Q: The target is a DUF5615 domain-containing protein from Spirosoma, possibly just one domain: MKLTDFAILADENINPILVNTLRDNGFDVAHINDVGLGNTPDYVILSYAYNQNRIVLTLDDDFGTLIFKNKQPFIGIIRLHPGHLIGNIHIPTLQAILATDIDYQLPFLLIAEKRTDRIHIRYRTYTT

The starting design is an 81-residue minibinder: QEEFNKTIPNAKVKKKDGKIVIAPVKMHAIYDKKTKKLKVLIVLLADYNAEELTEEEERELIDEAEKIALKEILKEIKKLQ

Here is the predicted structure of the unmutated complex.
């Protein structure tokens, strides 16, 4: 699958600038606040995304326990790192993800790390 | 600009218990001939069982693969000059 095949659920901390960037690139993006799930535990957010056929876009590393230890079902998770970078700082990070030609296998975890002079993308898949 | 796509088929990481895990890593890099800078380096981990490596072990694997790939890319860049 290609990244453009996925609908996206943006976690609460995802800045509207990043959502708009994705929508401008043709993505169907729902923000967690717009669906009434603000301040909701991560396991509820992940369950909602799965039932809506959405991948999760997040700044948080808390989903790791849910998917690896608790084995909660998911479609895909994109984590932008570092999570404390504000505003438009992750626009280059998103652009690097969009420019990367991955044949996505489900489920997947992608971690995009913005460093000073480069962007590292770590892609993982989980097959049963 | 020049683009480089590398696959490092046998990138290695040593786990805390002494076991060695080998996994393929794919990398994409862009070299700007005018500035002579490697502006964007995208590192991709090909399919592997995600439960075998911790996030830190995965990062170490990627860093090793990046080191290997950069040596090869720098050799190719010298041929362009």
């Amino acid at each position: 699958m290609k990244l453009t095949d996925f609908a996206i659920l943006a976690d609460e901390n995802i800045n509207p600038i990043l959502v708009n960037t994705l929508r401008d690139n043709g993505f169907d993006v729902a923000h967690i606040n717009d669906v009434g799930l603000g301040n909701t535990p991560d396991y509820v957010i992940l369950s909602y995304a799965y039932n809506q056929n959405r991948i999760v876009l997040t700044l948080d590393d808390d989903f790791g326990t849910l998917i690896f230890k608790n084995k909660q079902p998911f479609i895909g998770i994109i984590r932008l790192h570092p999570g404390h970078l504000i505003g438009n700082i992750h626009i280059p990070t998103l652009q690097a993800i969009l420019a990367t030609d991955i044949d996505y296998q489900l489920p997947f975890l992608l971690i995009a790390e913005k460093r000073t002079d480069r962007i590292h993308i770590r892609y993982r898949t989980y097959t049963t | 600009q020049e683009e480089f796509n590398k696959t490092i088929p046998n990138a290695k990481v040593k786990k805390k218990d002494g076991k060695i895990v080998i996994a393929p890593v794919k990398m994409h890099a862009i070299y700007d001939k005018k500035t002579k800078k490697l502006k964007v380096l995208i590192v991709l981990l090909a399919d592997y069982n995600a439960e075998e490596l911790t996030e830190e072990e995965e990062r170490e694997l990627i860093d090793e693969a990046e080191k290997i790939a950069l040596k090869e890319i720098l050799k190719e860049i010298k041929k362009l000059q």

How does it sit?

A: All structures and binding changes here are computed predictions, not laboratory measurements. A binder strand pairs with the target's backbone at Ile121, while binder Leu44 rests against target Thr100, Ile102 and Ile121. A largely acidic binder helix faces target Arg79, Arg115, Arg118, Arg122 and Arg124. Substitutions are always in the binder, and residues numbered above 81 are always the target's.

Q: What comes of valine in place of Leu41, proline in place of Leu45, leucine in place of Asn49 and aspartate in place of Glu66?

A: Glu66 salt-bridges Arg118 and hydrogen-bonds to His120; the others only graze the target. Predicted affinity falls, and the mutant has no reliable placement. Proline, lacking a backbone NH, may disturb the strand.

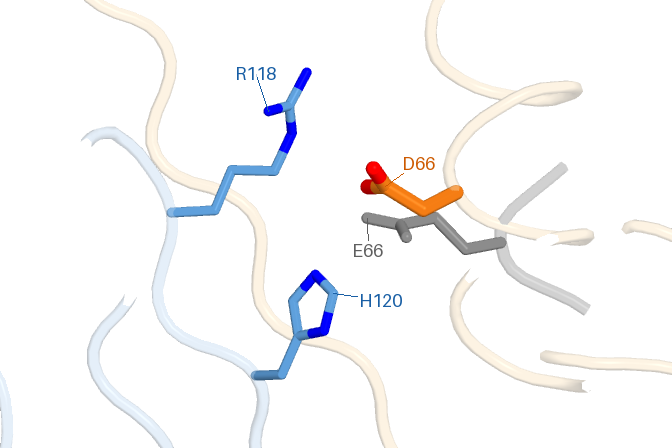
Aspartate in place of Glu66 near Arg118 and His120, with the old side chain gray, the new orange and target residues blue. The close-ups each come from a single predicted structure, whose polar contacts are dashed; the description keeps to bonds found in a majority of the models.

Q: And isoleucine in place of both Leu41 and Leu53, asparagine in place of Asp47 and glutamine in place of Tyr48?

A: Leu41 brushes Arg118 and Ile119, Asp47 and, faintly, Tyr48 touch Thr125, and Leu53's backbone bonds to Arg124. This mutant is predicted to bind more tightly and becomes the parent. Ile41 reaches Ala96, and binder Val40 and Ile42 pair with Ile119 as Val43 loses its pairing. That realignment may explain the gain.

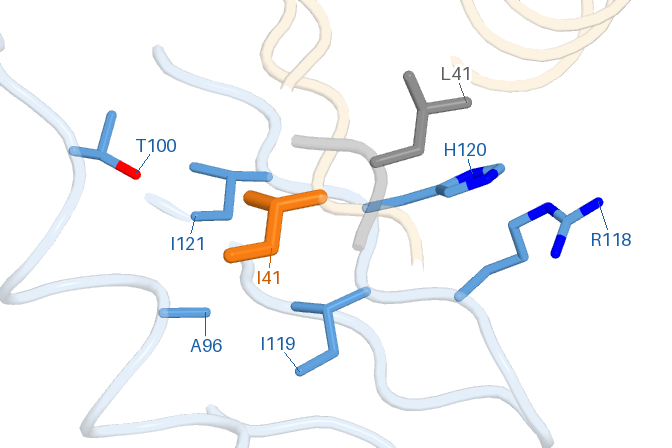
Isoleucine in place of Leu41, with target Ala96, Arg118 and Ile119.

Q: What about arginine in place of Leu44, aspartate in place of both Glu51 and Glu55, and asparagine in place of Arg59?

A: Leu44 pairs with Ile121 and Tyr123, Glu51 is free, Glu55 bridges target Arg79 and Arg122, and Arg59 sits near like charges. Predicted affinity falls sharply. Arg44 keeps the pairing, but Asp55 trades Arg79 for Arg124, so shorter reach may contribute.

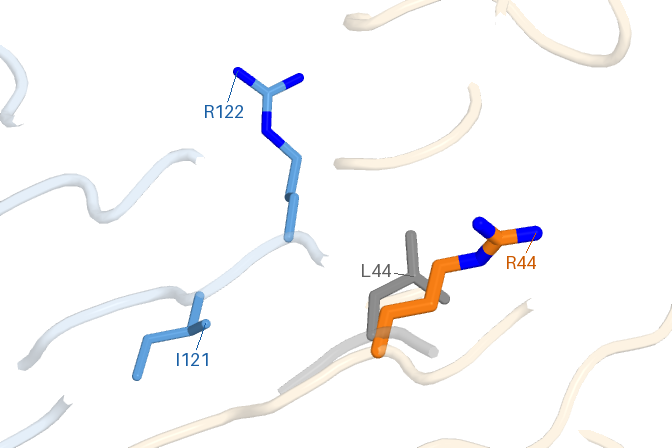
Arginine in place of Leu44, with target Ile121 and Arg122.

Q: Histidine in place of Leu45, alanine in place of Asn47, asparagine in place of Asp63 and glutamine in place of Glu66?

A: Leu45 touches Ile102 and Tyr123, Asn47 touches Thr125, and the acids bridge Arg115 and Arg118. The mutant is far inferior by the score, its position uncertain. Losing both nonpolar packing and charge pairing could be responsible.

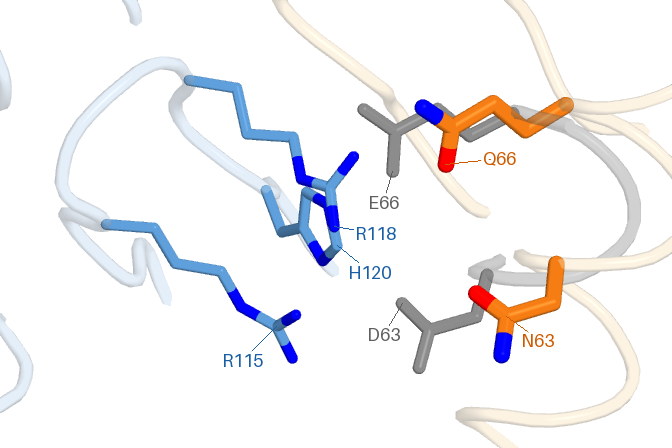
Glutamine in place of Glu66 and asparagine in place of Asp63, with target Arg115, Arg118 and His120.

Q: How does tyrosine in place of Glu58 fare?

A: Glu58 forms salt bridges with Arg122 and Arg124. The substitution is predicted to diminish binding. Tyrosine still lies against both arginines, but its bulky ring may fit less comfortably.

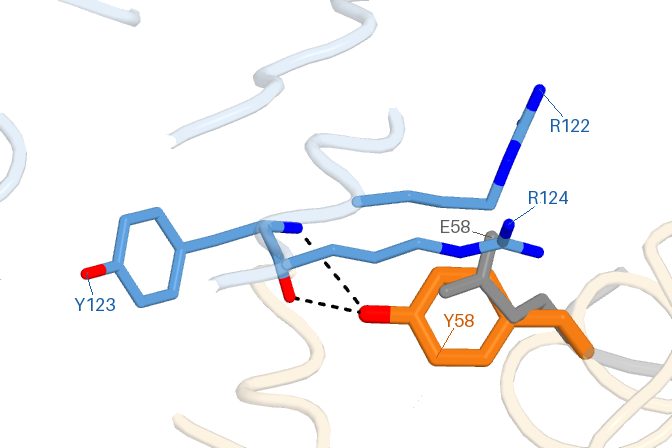
Tyrosine in place of Glu58, with target Arg122 and Arg124.

Q: Isoleucine in place of Val40, glutamine in place of Ile42, serine in place of Val43 and aspartate in place of Asn47?

A: Val40 and Ile42 pair with the target strand, Val43 touches Thr100 and Ile121, and Asn47 meets Thr125. Predicted affinity falls steeply, with no dependable arrangement. Polar replacements probably weaken the strand's packing.

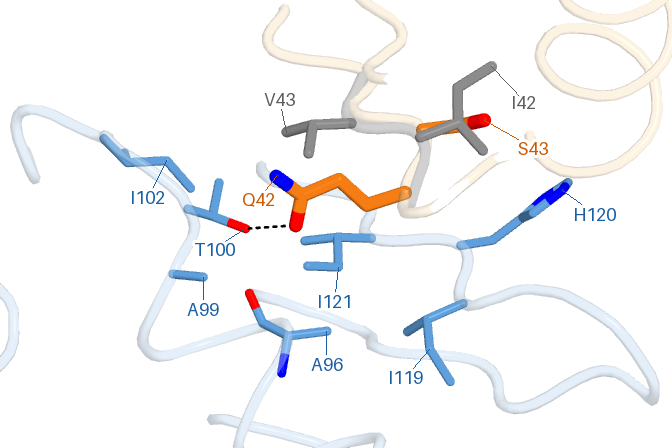
Glutamine in place of Ile42 and serine in place of Val43, with target Thr100, His120 and Ile121.

Q: What of phenylalanine in place of Ile42, alanine in place of Leu44, aspartate in place of Glu57 and glutamate in place of Asp63?

A: Ile42 and Leu44 supply backbone pairing, Asp63 bridges Arg115, and Glu57 has no stable partner. The mutant is predicted to bind more weakly. Phe42, Ala44 and Glu63 only skim the target, suggesting a loosened interface.

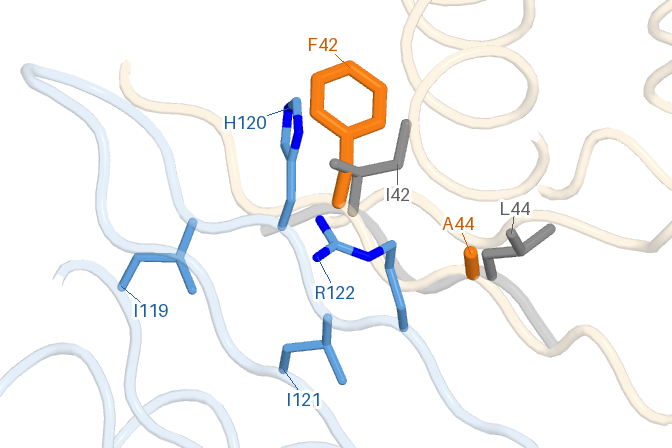
Phenylalanine in place of Ile42 and alanine in place of Leu44, with target Ile119 and Ile121.

Q: And asparagine in place of Glu58?

A: The parent's glutamate bridges Arg122 and Arg124. Predicted affinity rises greatly, making this the parent. Asn58 hydrogen-bonds to Arg122 and rests against Arg124, while binder Glu55 gains Arg124 and binder Lys26 reaches Asp101's backbone. The smaller residue may let its neighbors settle better.

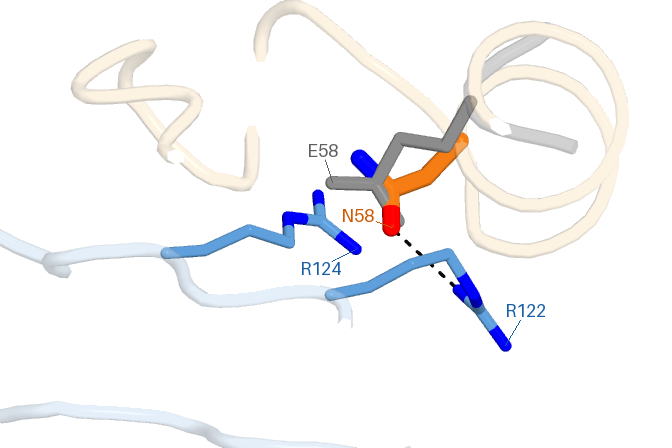
Asparagine in place of Glu58, with target Arg122 and Arg124.

Q: Glutamate in place of Lys39, tyrosine in place of Leu45, proline in place of Ile62 and asparagine in place of Glu66?

A: Lys39 grazes Asp117, Leu45 touches Ile102 and Tyr123, Ile62 touches His120 and Arg122, and Glu66 bridges Arg118. The set is predicted to diminish binding severely, leaving the placement unresolved. Proline may break the helix.

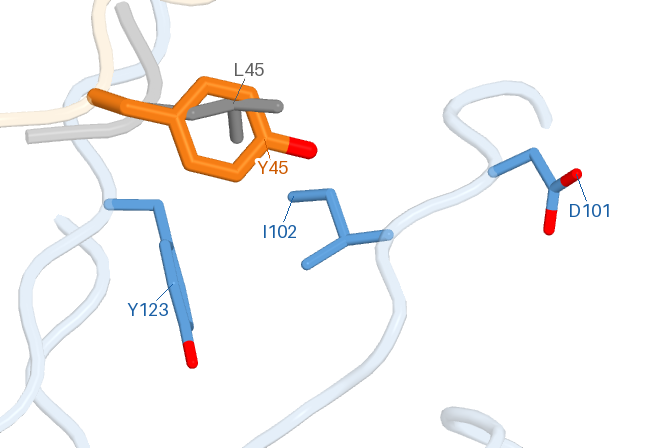
Tyrosine in place of Leu45, with target Ile102 and Tyr123.

Q: How about phenylalanine in place of Leu38, lysine in place of Val43, threonine in place of Ala46 and leucine in place of Asn47?

A: Leu38 brushes Asp117, Val43 meets Thr100 and Ile121, Ala46 pairs with Tyr123, and Asn47 touches Thr125. By the score, this is far inferior. The pairing slips and Lys43 lands near Arg115, where repulsion is plausible.

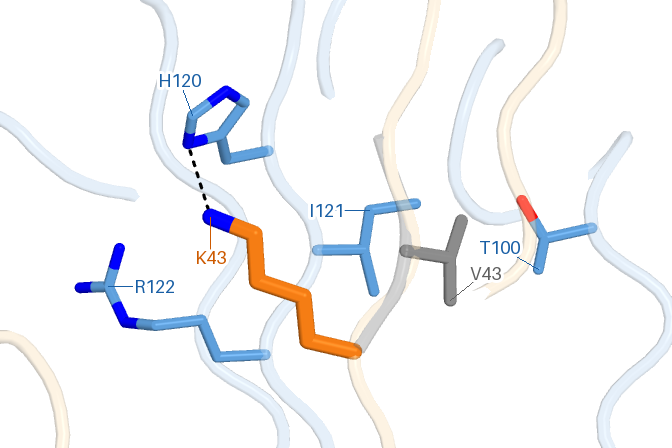
Lysine in place of Val43, with target Thr100, His120 and Ile121.

Q: What does histidine in place of Leu44 do?

A: Leu44's backbone bonds to Ile121 and Tyr123. The mutant is predicted to bind much more weakly. His44 leans on Tyr123 without those bonds, and the binder shifts. Apparently the side chain helps hold the backbone in register.

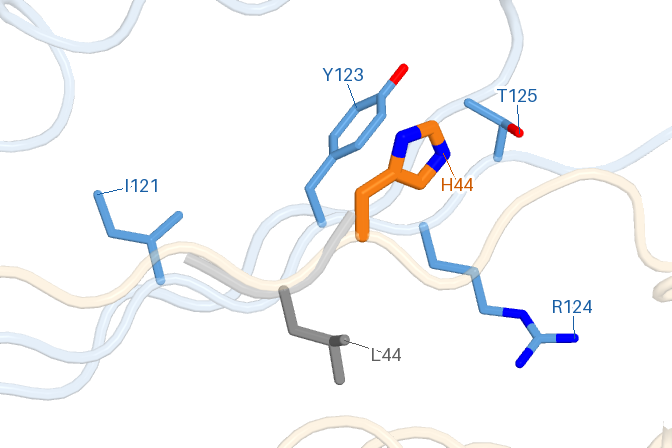
Histidine in place of Leu44, with target Ile121 and Tyr123.

Q: Isoleucine in place of Glu2, aspartate in place of Val40, glutamate in place of Asn58 and asparagine in place of Asp63?

A: Glu2 is free, Val40 pairs with Asp117 and Ile119, Asn58 bonds to Arg122, and Asp63 bridges Arg115. The combination is predicted to boost binding and becomes the parent. The binder shifts: Asp40 lets go, Ile41 pairs with Ile119, Glu58 regains its salt bridges, and Asn63 hydrogen-bonds to Arg115. The new alignment may suit glutamate, but no single substitution can take credit.

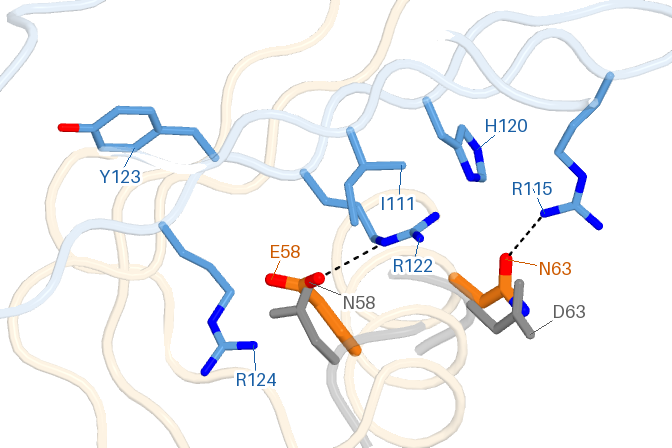
Glutamate in place of Asn58 and asparagine in place of Asp63, with target Arg115, Arg122 and Arg124.

Q: And asparagine in place of Asp17?

A: Asp17 lies in a loop without lasting target contact. Predicted affinity is essentially unchanged, so the parent stays. Asparagine finds no partner either, which probably explains it.

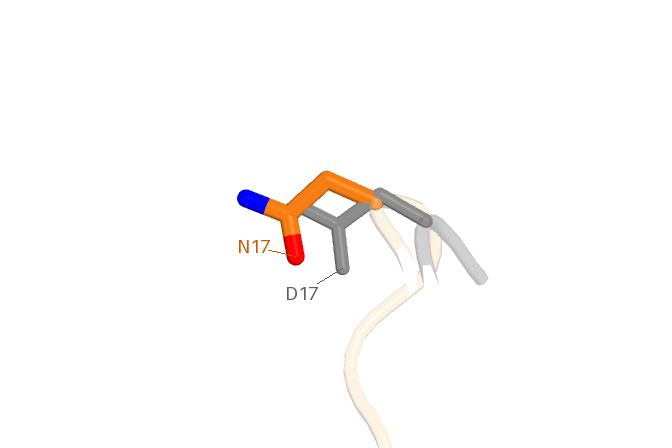
Asparagine in place of Asp17, with no target residue near enough to draw.

Q: Phenylalanine in place of both Val43 and Leu45, isoleucine in place of Leu44 and glutamate in place of Arg59?

A: Val43 and Leu45 now supply backbone pairing, Leu44 touches Thr100, Ile102 and Ile121, and Arg59 bridges Glu113. Predicted affinity falls a long way. Pairing survives, but Ile44 misses Ile102, and Glu59, though bridging Arg115, faces Glu113's like charge. Either could contribute.

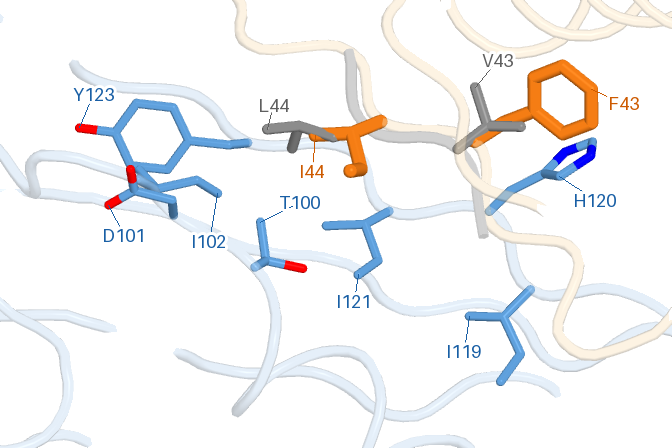
Isoleucine in place of Leu44 and phenylalanine in place of Val43, with target Ile102, His120 and Ile121.

Q: What about methionine in place of Ile41, alanine in place of Val43, tyrosine in place of Ile53 and asparagine in place of Arg59?

A: Ile41 lies against Arg118 and Val43 against His120, Ile53's backbone bonds to Arg124, and Arg59 bridges Glu113. Much weaker binding is predicted. Met41 preserves its contacts, but the others lose those just named, probably at cumulative cost.

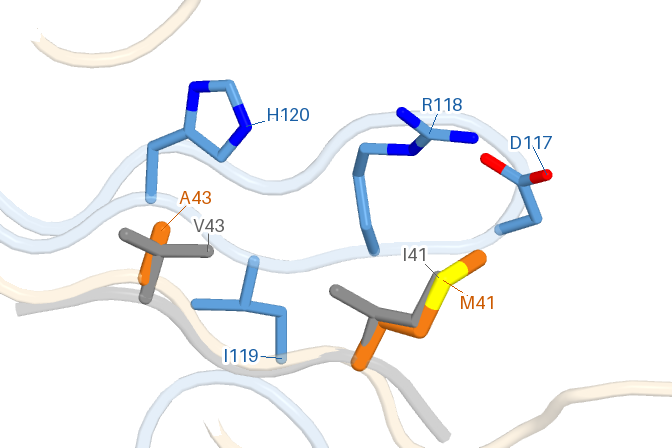
Methionine in place of Ile41 and alanine in place of Val43, with target Arg118 and His120.

Q: Leucine in place of Ile41, tyrosine in place of Ile53, histidine in place of Ile62 and glutamine in place of Asn63?

A: Ile41 pairs with Ile119, Ile53 bonds to Arg124, Ile62 covers His120 and Arg122, and Asn63 bonds to Arg115. The mutant is greatly inferior by the score. Without a trustworthy placement, contacts cannot say why.

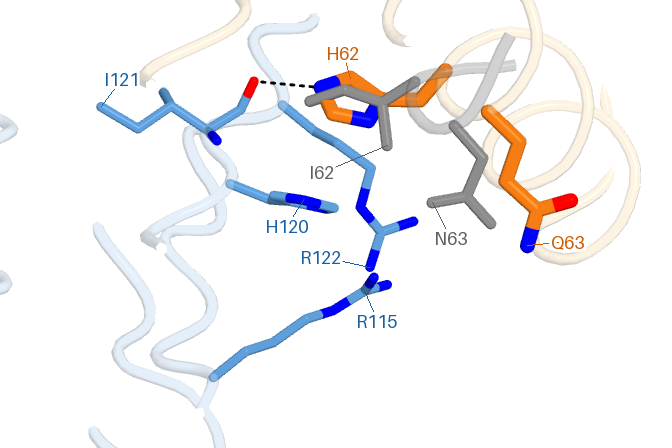
Histidine in place of Ile62 and glutamine in place of Asn63, with target Arg115, His120 and Arg122.

Q: Tyrosine in place of Gln48, aspartate in place of both Asn49 and Arg59, and glutamate in place of Ile62?

A: Gln48 and, lightly, Asn49 touch Thr125, Arg59 bridges Glu113, and Ile62 covers His120 and Arg122. Predicted affinity falls heavily. Asp59 and Glu62 both engage Arg122, while binder Glu55 loses it and target Arg79. The added acids may simply compete with existing ones.

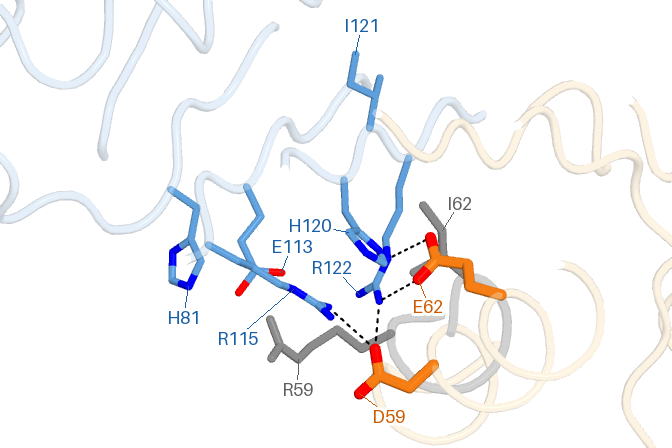
Glutamate in place of Ile62 and aspartate in place of Arg59, with target Glu113, Arg115 and Arg122.

Q: Which design is best overall?

A: The parent carrying Ile2, Asp40, Ile41, Asn47, Gln48, Ile53 and Asn63 is far superior to the start by the score, with a confidently modelled interface: QIEFNKTIPNAKVKKKDGKIVIAPVKMHAIYDKKTKKLKDIIVLLANQNAEEITEEEERELINEAEKIALKEILKEIKKLQ

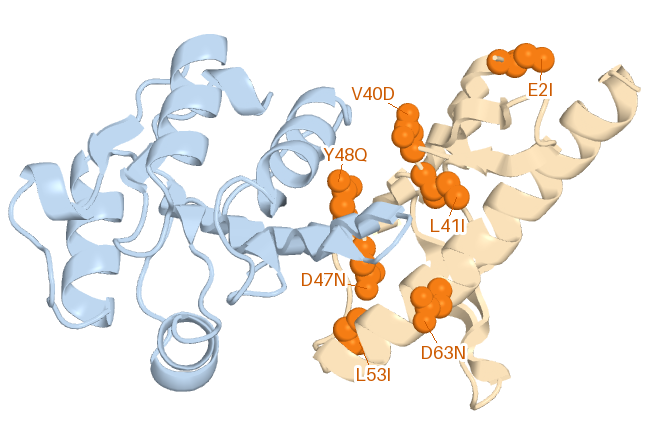
The whole final complex, target pale blue and binder pale orange, with side chains that differ from the start as orange spheres.

Q: What does this target want from a binder?

A: The predictions favor an aliphatic stretch at binder positions 41 to 45, pairing with target Ile119, Ile121 and Tyr123. Ile42 and Leu44 cover the patch around Ala96 and Ile102, while Val43 meets His120.

On the binder helix, they favor Glu55 and Glu66 facing arginines, glutamate or asparagine at 58, Arg59 opposite Glu113, nonpolar Ile62, and asparagine or aspartate at 63 beside Arg115.

They disfavor histidine at 44 and tyrosine at 58. Less certainly, since the substitutions come in groups, they disfavor proline in the contacting strand or helix, polar or aromatic residues at 42 to 45, and extra acids at 59 and 62.